# Tuning a minibinder against NrdI

The target was NrdI, a flavodoxin-like protein associated with class Ib ribonucleotide reductases. The site ran across several loops rich in glycine and polar residues, and onto neighbouring helices where hydrophobic side chains lay among lysines and arginines.

Target sequence: MGLIVYYSSRSENTHRFLLKLERRLFRLPLGAEEDVPQVSEPYVLVTPTYGGGGTKGAVPKPVIRFLNEPSNRNLIRGVIAAGNTNFGAAFASAGDIVSRKCAVPFLYRFELLGTEEDVANVKHGLERFWTR

Starting minibinder, 82 residues: NSSIVENSFFPYDDELLDIEEIINDVGEFVRNGEREKAFELLLETIRADPDLFEKVVSLGKELSSVYAGAFDELGERARREN

Predicted complex (target, then binder):
């Protein structure tokens, strides 16, 4: 129960954060040449935010490709987003965009690397989210 | 064949996927303080595909105002060392 589907760039900031959760993870492939994976169970999406302070390019393209598959879109239950405080009002806006597009709650937002407090908050929040 | 409805819930430009991936990697390396890794990626890019490199630098400066200076500086360095 409680699959996490996520995107992480070559920097692996998001990947390293999620490894600390000790939960079942599925990492989206990076490249355009790879098939779009399909999942068969409910999940929470975790995504970084790009786009340099605007909404254009905020959601990673592999995340967009994944959500364009109806079978994947039907199973998303929530979104968590990493942001960059240098983006100001666009902080973690990938989460806002996905939440609106998929009609799911935006559960948590944190800065790129995340703190140990963020790890604890996400662990606790996901435990409550899946038992509700 | 124009009667076929495209079924894209979340539209995107597939041709930009590889360009934006490199842009985002460079930005995150710079954010992490890993400017040499960002440079090495740009150098790898120009050596493999100079046309792709120029699109990455140009679009990276447009899309990432926070990192536009890094794209400019590291891009110039990659041209010099290529």
């Amino acid at each position: 129960m409680g699959l996490i589907v996520y995107y992480s760039s070559r920097s692996e900031n998001t990947h390293r954060f999620l490894l600390k959760l000790e939960r079942r993870l599925f990492r989206l492939p990076l490249g355009a040449e790879e098939d779009v994976p399909q999942v068969s169970e409910p999940y929470v999406l975790v995504t970084p935010t790009y786009g340099g302070g605007g909404t254009k390019g905020a959601v990673p393209k592999p995340v967009i490709r994944f959500l364009n598959e109806p079978s994947n879109r039907n199973l998303i239950r929530g979104v968590i987003a990493a942001g960059n405080t240098n983006f100001g009002a666009a902080f973690a806006s990938a989460g806002d965009i996905v939440s609106r597009k998929c009609a799911v709650p935006f559960l948590y937002r944190f800065e790129l690397l995340g703190t140990e407090e963020d790890v604890a908050n996400v662990k606790h929040g996901l435990e409550r989210f899946w038992t509700r | 064949n124009s009667s076929i409805v495209e079924n894209s819930f979340f539209p995107y430009d597939d041709e930009l996927l590889d360009i934006e991936e490199i842009i985002n990697d460079v930005g995150e390396f710079v954010r992490n303080g890993e400017r040499e890794k960002a440079f090495e990626l740009l150098l790898e890019t120009i050596r493999a595909d100079p046309d792709l490199f120029e699109k990455v630098v140009s679009l990276g400066k447009e899309l990432s105002s926070v990192y536009a200076g890094a794209f400019d500086e590291l891009g110039e360095r990659a041209r010099r060392e290529n």

Every structure here, like every gain, loss or tie in binding, was computed rather than measured. Each candidate was made from the best design so far and compared with it.

## Candidate 1

The binder was altered in its N-terminal loop by two edits, serine 8 to methionine and proline 11 to tryptophan. Ser8 had only grazed target Asn68, and Pro11 target Lys101. The predicted grip loosened, and no reliable binding geometry emerged. So little direct contact was at stake that a change in loop shape, or crowding by the larger side chains, seemed the likelier cause.

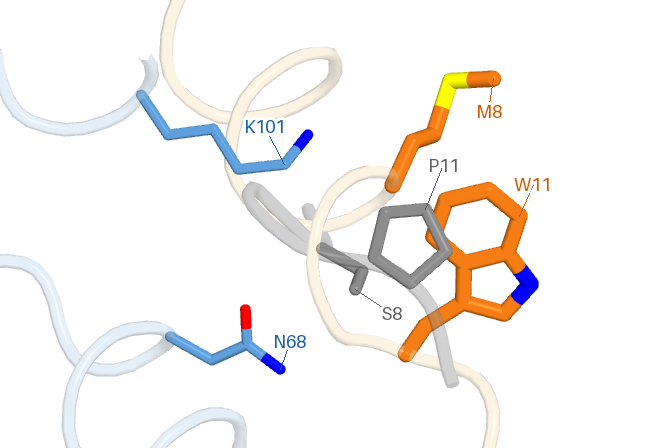
Serine 8 to methionine and proline 11 to tryptophan near target Asn68 and Lys101, with old side chains gray, new ones orange and target residues blue. Only one of the repeated predictions is pictured each time, with dashes for its possible hydrogen bonds; only those that persist from model to model count as bonds in the text.

## Candidate 2

Phenylalanine 10 to aspartate was paired with glutamate 44 to histidine. The binder's Phe10, in the same loop, had nestled against target Val59, Ile64, Ile97 and Lys101, while its backbone hydrogen-bonded to Asn68. Glu44, in binder helix 2, had formed a salt bridge with target Arg10.

With both edits in place, the binder appeared to underperform the starting design, and the complex could not be modelled with confidence. A carboxylate is costly to bury in a hydrophobic patch, and histidine cannot replace a negative charge, so either edit could have been responsible.

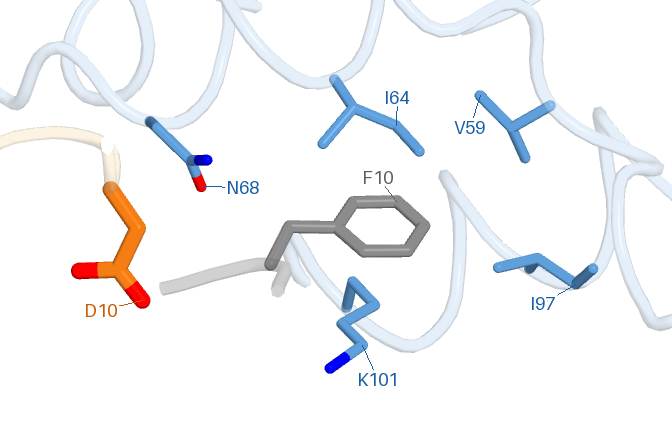
Phenylalanine 10 to aspartate, overlaid on the earlier pose, with target Val59, Ile64, Asn68, Ile97 and Lys101.

## Candidate 3

The single edit was aspartate 25 to tryptophan, in binder helix 1. Asp25 had lain against target Arg10, pairing with its charge and hydrogen-bonding to its backbone. The change was computed to reduce affinity, and it left the binder's placement uncertain. A bulky, neutral indole probably could not stand in for a small acid against this polar loop.

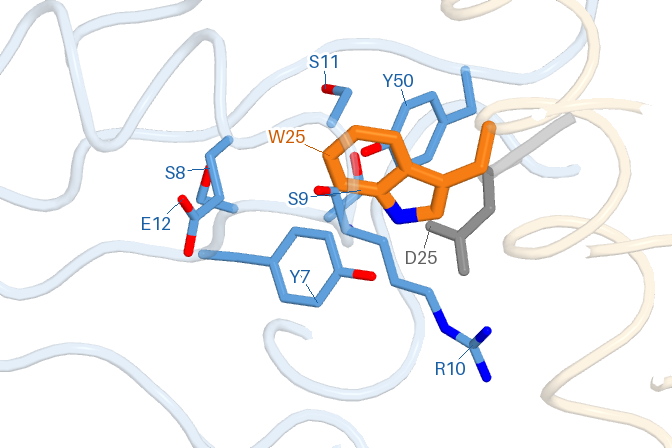
Aspartate 25 to tryptophan, overlaid on the earlier pose, with target Tyr7 through Glu12 and Tyr50.

## Candidate 4

This candidate combined phenylalanine 10 to serine with glutamate 21 to glutamine. Binder Phe10 had covered the patch around target Val59, Ile64 and Ile97, and Glu21 in helix 1 had touched target Leu30. Predicted affinity came out lower than for the starting design, with no dependable structure to inspect. Serine would probably leave that patch uncovered, although the glutamine may also have contributed.

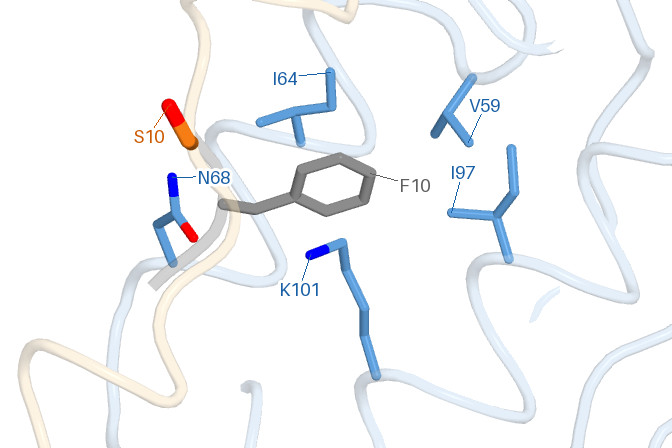
Phenylalanine 10 to serine beside target Val59, Ile64, Asn68, Ile97 and Lys101.

## Candidate 5

Next came glutamate 20 to leucine, in binder helix 1, where Glu20 had formed a salt bridge with target Lys61. The prediction was that, if this edit were made, binding would improve greatly, and it was carried forward.

The binder shifted on the target, and Leu20 settled against target Tyr50, Gly52 and Gly57. Binder Asp14 and Asp18 took over the pairing with Lys61, while binder Leu17 left target Ala32 and Arg65 and reached Gly57. Glycines leave their backbone accessible, so together with a tyrosine ring they likely offered leucine a good packing surface, and the lysine still had acidic partners.

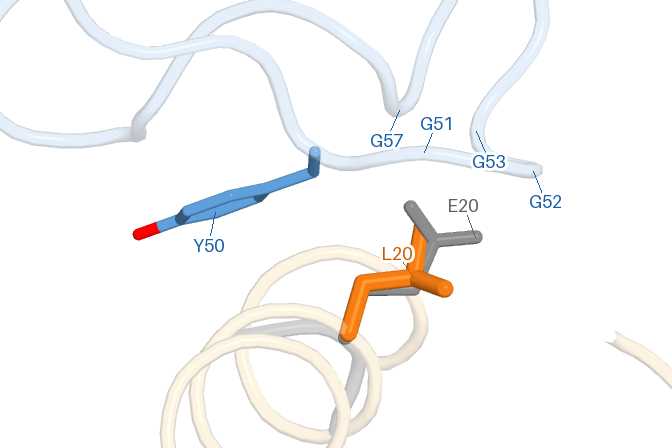
Glutamate 20 to leucine, with the old binder overlaid on the new pose, near target Tyr50, Gly51, Gly52, Gly53 and Gly57.

## Candidate 6

The binder's loop was altered by phenylalanine 9 to isoleucine and tyrosine 12 to leucine. Phe9 had rested on target Arg73 and Lys101, and Tyr12 on target Lys61 and Ile64. The modelled grip stayed about as it was, so neither edit was kept.

Both replacements held on to those partners. Leu12 also reached target Arg65, and the Ile9 backbone added a hydrogen bond to target Asn68. These positions apparently needed nonpolar bulk more than an aromatic ring.

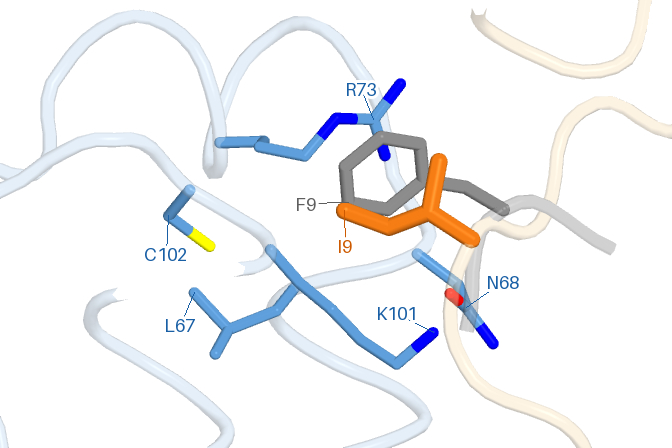
Phenylalanine 9 to isoleucine among target Leu67, Asn68, Arg73, Lys101 and Cys102.

## Candidate 7

Binder helix 1 received glutamate 21 to methionine and isoleucine 23 to arginine. In the shifted pose, Glu21 had hydrogen-bonded to target Tyr7 and Tyr50, and Ile23 had leaned on target Phe87. With these edits in place, the binder was predicted to fall short of the best design so far.

Met21 contacted target Tyr7, Tyr50, Lys61 and Pro62 but made neither hydrogen bond. Arg23 left Phe87 to bond with the backbone of target Gly51, and binder Leu20 lost touch with Tyr50. The new contacts probably did not repay the ones they displaced.

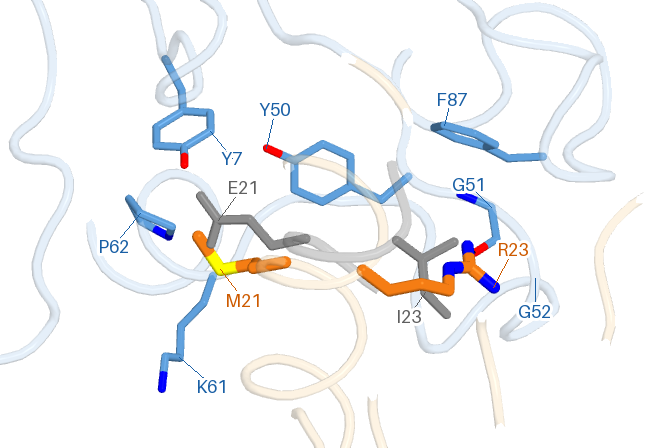
Glutamate 21 to methionine and isoleucine 23 to arginine near target Tyr7, Tyr50, Gly51, Lys61 and Phe87.

## Candidate 8

Leucine 17 to tyrosine came with glutamate 44 to serine. Leu17, in binder helix 1, had touched target Tyr50, Gly57 and Lys61, and Glu44 had paired with target Arg10. In the modelled complex, this was an affinity-reducing change.

Tyr17 gave up Tyr50, spread across target Gly57, Pro60, Lys61 and Ile64, and hydrogen-bonded to the Lys56 backbone. Ser44 made no lasting contact, although binder Asp25 picked up a salt bridge to Arg10. The larger ring, the missing acid or both may have caused the drop.

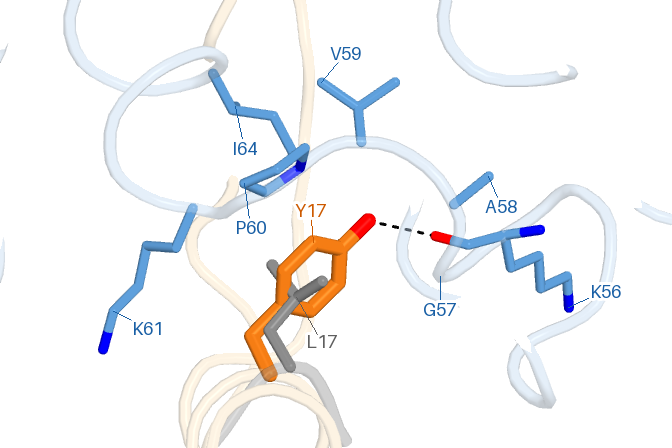
Leucine 17 to tyrosine beside target Lys56 through Lys61 and Ile64.

## Candidate 9

The edits were asparagine 24 to histidine and arginine 31 to aspartate, both in binder helix 1. Asn24 had contacted target Tyr50 and Phe87 and bonded to the Gly51 backbone. Arg31 had hydrogen-bonded to target Asn84, paired with Glu111 and lain against Leu112. Predicted affinity was higher than for the best design so far, and both edits were kept.

His24 sat against Tyr50, while Asp31 hardly reached the target. Elsewhere, binder Pro11 and Asp13 met target Lys56, and binder Leu16 met target Gly53. A histidine ring may suit the tyrosine, but both edited positions lost interactions, so the contacts did not readily explain the gain.

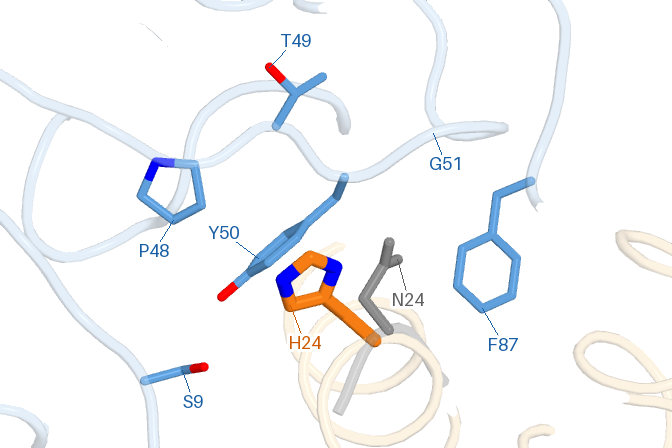
Asparagine 24 to histidine with target Ser9, Pro48 through Gly51, and Phe87.

## Candidate 10

The binder was altered by aspartate 49 to serine, in a loop, and leucine 59 to arginine, in helix 3. Neither original residue had engaged the target consistently. The predicted grip was essentially unchanged, and the edits were dropped. Ser49 stayed out of the interface, and Arg59 hydrogen-bonded to the backbone of target Gly52. Competition from water may have left that bond worth little.

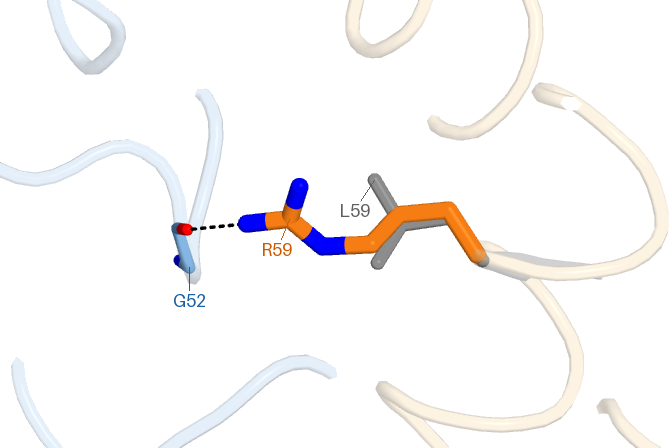
Leucine 59 to arginine beside target Gly52.

## Candidate 11

Phenylalanine 10 to asparagine was combined with glutamate 28 to asparagine. Binder Phe10 had been in contact with target Val59, Ile64, Leu67, Ile97, Val98 and Lys101, and Glu28 in helix 1 had hydrogen-bonded to target Ser11 and Asn13. If these edits were made, binding would be expected to suffer.

Asn28 preserved the hydrogen bonds, whereas Asn10 lost any stable hold on the target. That pointed toward the missing phenyl ring, in line with candidates 2 and 4, although none of them changed position 10 alone.

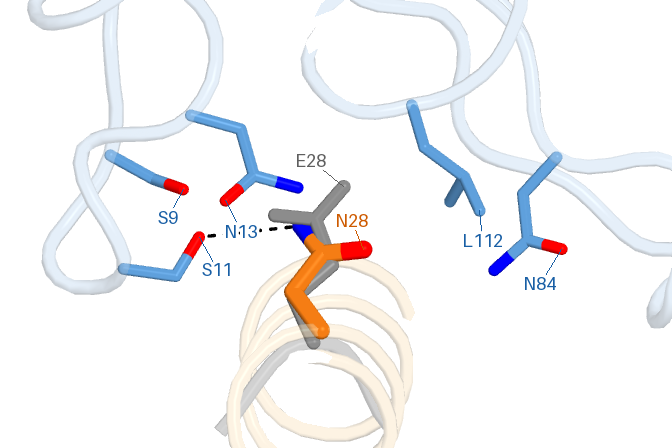
Glutamate 28 to asparagine near target Ser9, Ser11, Asn13, Asn84 and Leu112.

## Candidate 12

Here glutamate 28 to glutamine accompanied glutamate 44 to proline. Binder Glu28 had bonded to target Ser11 and Asn13, and Glu44 to target Arg10. With the pair in place, the binder was predicted to fall far behind the best design so far, and it had no trustworthy docked arrangement. Proline was the likelier cause, since it removes the charge and can disrupt a helix, but the glutamine was not tested separately.

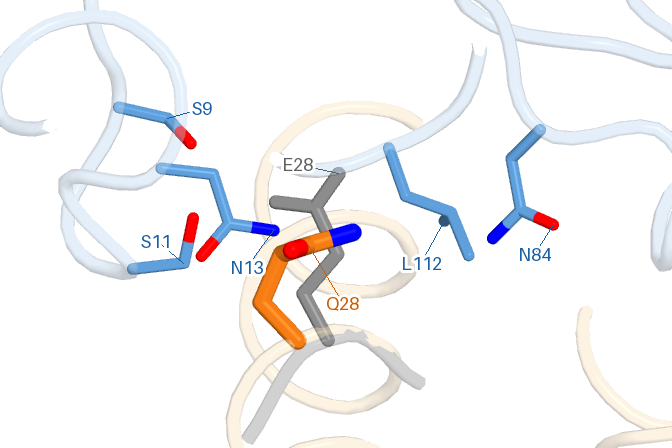
Glutamate 28 to glutamine, overlaid on the earlier pose, with target Ser9, Ser11, Asn13, Asn84 and Leu112.

## Candidate 13

The only edit was aspartate 13 to glutamate. In the binder's loop, Asp13 had touched target Lys56 and shared a backbone-to-backbone hydrogen bond with it. The change was computed to be roughly affinity-neutral and was not kept. The longer Glu13 formed a salt bridge with Lys56 in place of those contacts, probably an even trade.

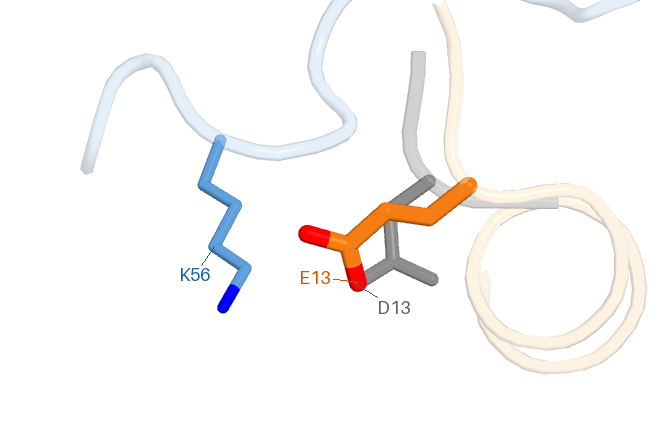
Aspartate 13 to glutamate beside target Lys56.

## Candidate 14

This candidate carried leucine 20 to phenylalanine and glutamate 21 to phenylalanine. Binder Leu20 had fitted against target Tyr50 and Gly57, while Glu21 had bonded to target Tyr7 and Tyr50 and touched Ser9. Predicted affinity was far lower than for the best design so far, and the binding mode was unresolved. Two adjacent rings may have overcrowded this part of the interface, and phenylalanine could not supply the glutamate's hydrogen bonds.

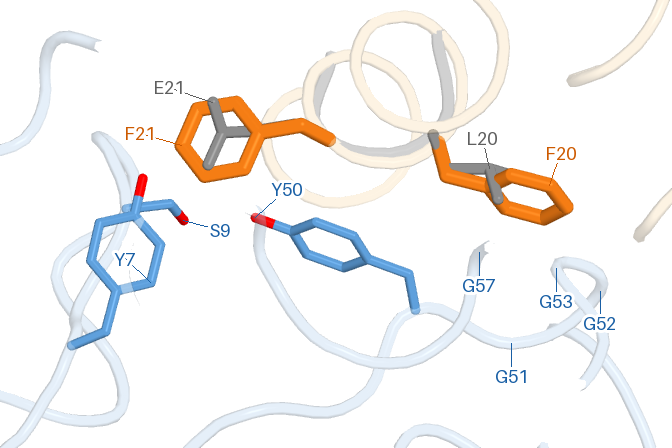
Leucine 20 and glutamate 21 each to phenylalanine, overlaid on the earlier pose, with target Tyr7, Ser9, Tyr50 through Gly53, and Gly57.

## Candidate 15

Leucine 17 to tyrosine was tried with leucine 20 to alanine. Both binder leucines had contacted target Tyr50 and Gly57, and Leu17 had also reached Lys61. Were these edits made, the prediction ran, binding would be compromised.

Tyr17 lay against target Pro60 and Lys61, and Ala20 kept only Tyr50, so neither covered Gly57. Alanine was plausibly too small to replace leucine there, though the tyrosine had also been part of the decline in candidate 8.

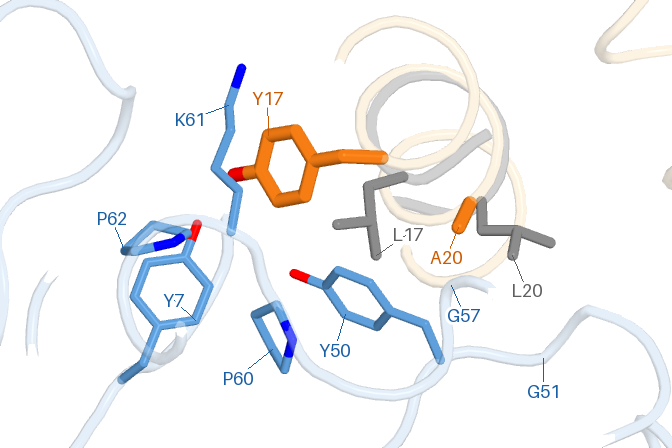
Leucine 17 to tyrosine and leucine 20 to alanine near target Tyr50, Gly57, Pro60 and Lys61.

## Candidate 16

The binder was altered by glutamate 28 to threonine alone, replacing a hydrogen-bond partner of target Ser11 and Asn13. Its computed grip remained about the same, and the edit was not adopted.

Thr28 touched both residues without bonding to them, while binder Asp25 gained a hydrogen bond to Ser11. Position 28 apparently did not require a long acidic side chain, perhaps because a neighbour could compensate.

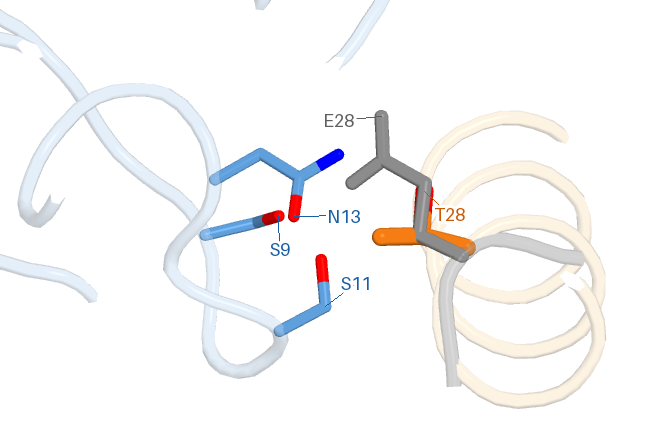
Glutamate 28 to threonine with target Ser9, Ser11 and Asn13.

## Candidate 17

Leucine 17 to alanine was paired with glutamate 28 to aspartate. Binder Leu17 had contacted target Tyr50, Gly57 and Lys61, and Glu28 had bonded to target Ser11 and Asn13. With both in place, the binder was predicted to outbind the best design so far by a wide margin, and the edits were kept.

Ala17 touched only Lys61, and Asp28 retained the hydrogen bonds with a shorter side chain. Binder Phe9 gained target Leu67 and Cys102, while binder Phe10 let go of Leu67. Trimming two side chains on one face may have let helix 1 seat more comfortably, but neither edit could be credited alone.

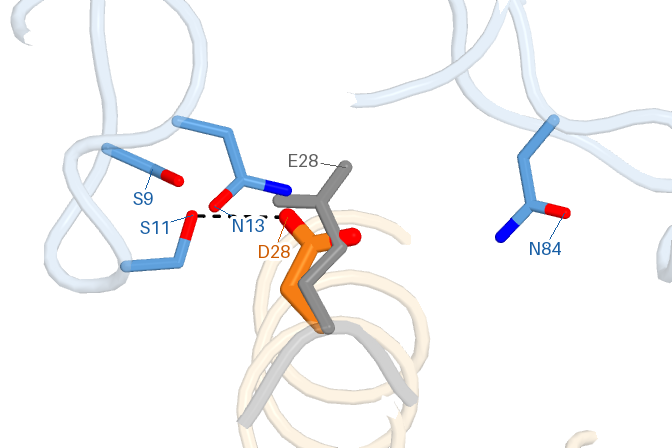
Glutamate 28 to aspartate near target Ser9, Ser11, Asn13 and Asn84.

## The best design and what NrdI favored

Candidate 17 was the best overall, with a confidently modelled interface and far better predicted binding than the start. It carried glutamate 20 to leucine, asparagine 24 to histidine, arginine 31 to aspartate, leucine 17 to alanine and glutamate 28 to aspartate.

Final sequence: NSSIVENSFFPYDDELADILEIIHDVGDFVDNGEREKAFELLLETIRADPDLFEKVVSLGKELSSVYAGAFDELGERARREN

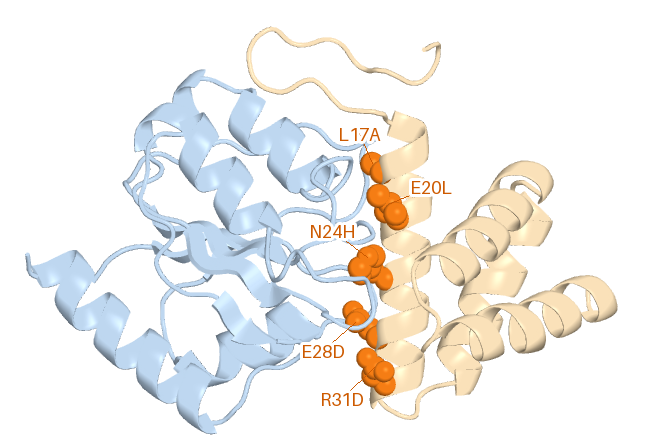
The final complex, with the target pale blue, the binder pale orange and side chains that differ from the start as orange spheres.

The predictions favored two hydrophobic anchors on the binder. One was Phe10, against target Val59, Ile64 and Ile97, flanked by positions 9 and 12, which accepted aromatic or aliphatic side chains. The other was a medium-sized nonpolar residue at position 20, against the target's glycine-rich loop. Leucine there was the only predicted gain traceable to a single edit. Nearby, binder Ile23 and His24 met target Phe87, with His24 also on Tyr50, and the best design had a small residue at 17.

Around those anchors, the predictions favored acidic and polar side chains. Binder Asp14 and Asp18 paired with target Lys61, Glu21 bonded to target Tyr7, and Asp25 and Glu44 engaged the target loop around Arg10. A short polar residue at 28, aspartate in the best design, suited target Ser11 and Asn13.

The changes to avoid, on these predictions, were small polar residues at binder position 10, large rings at 17, 20, 21 or 25, alanine at 20, arginine at 23, and loss of the acids at 21, 25 or 44. Of these, only tryptophan at 25 was tested alone, so the rest remained inferences from paired edits.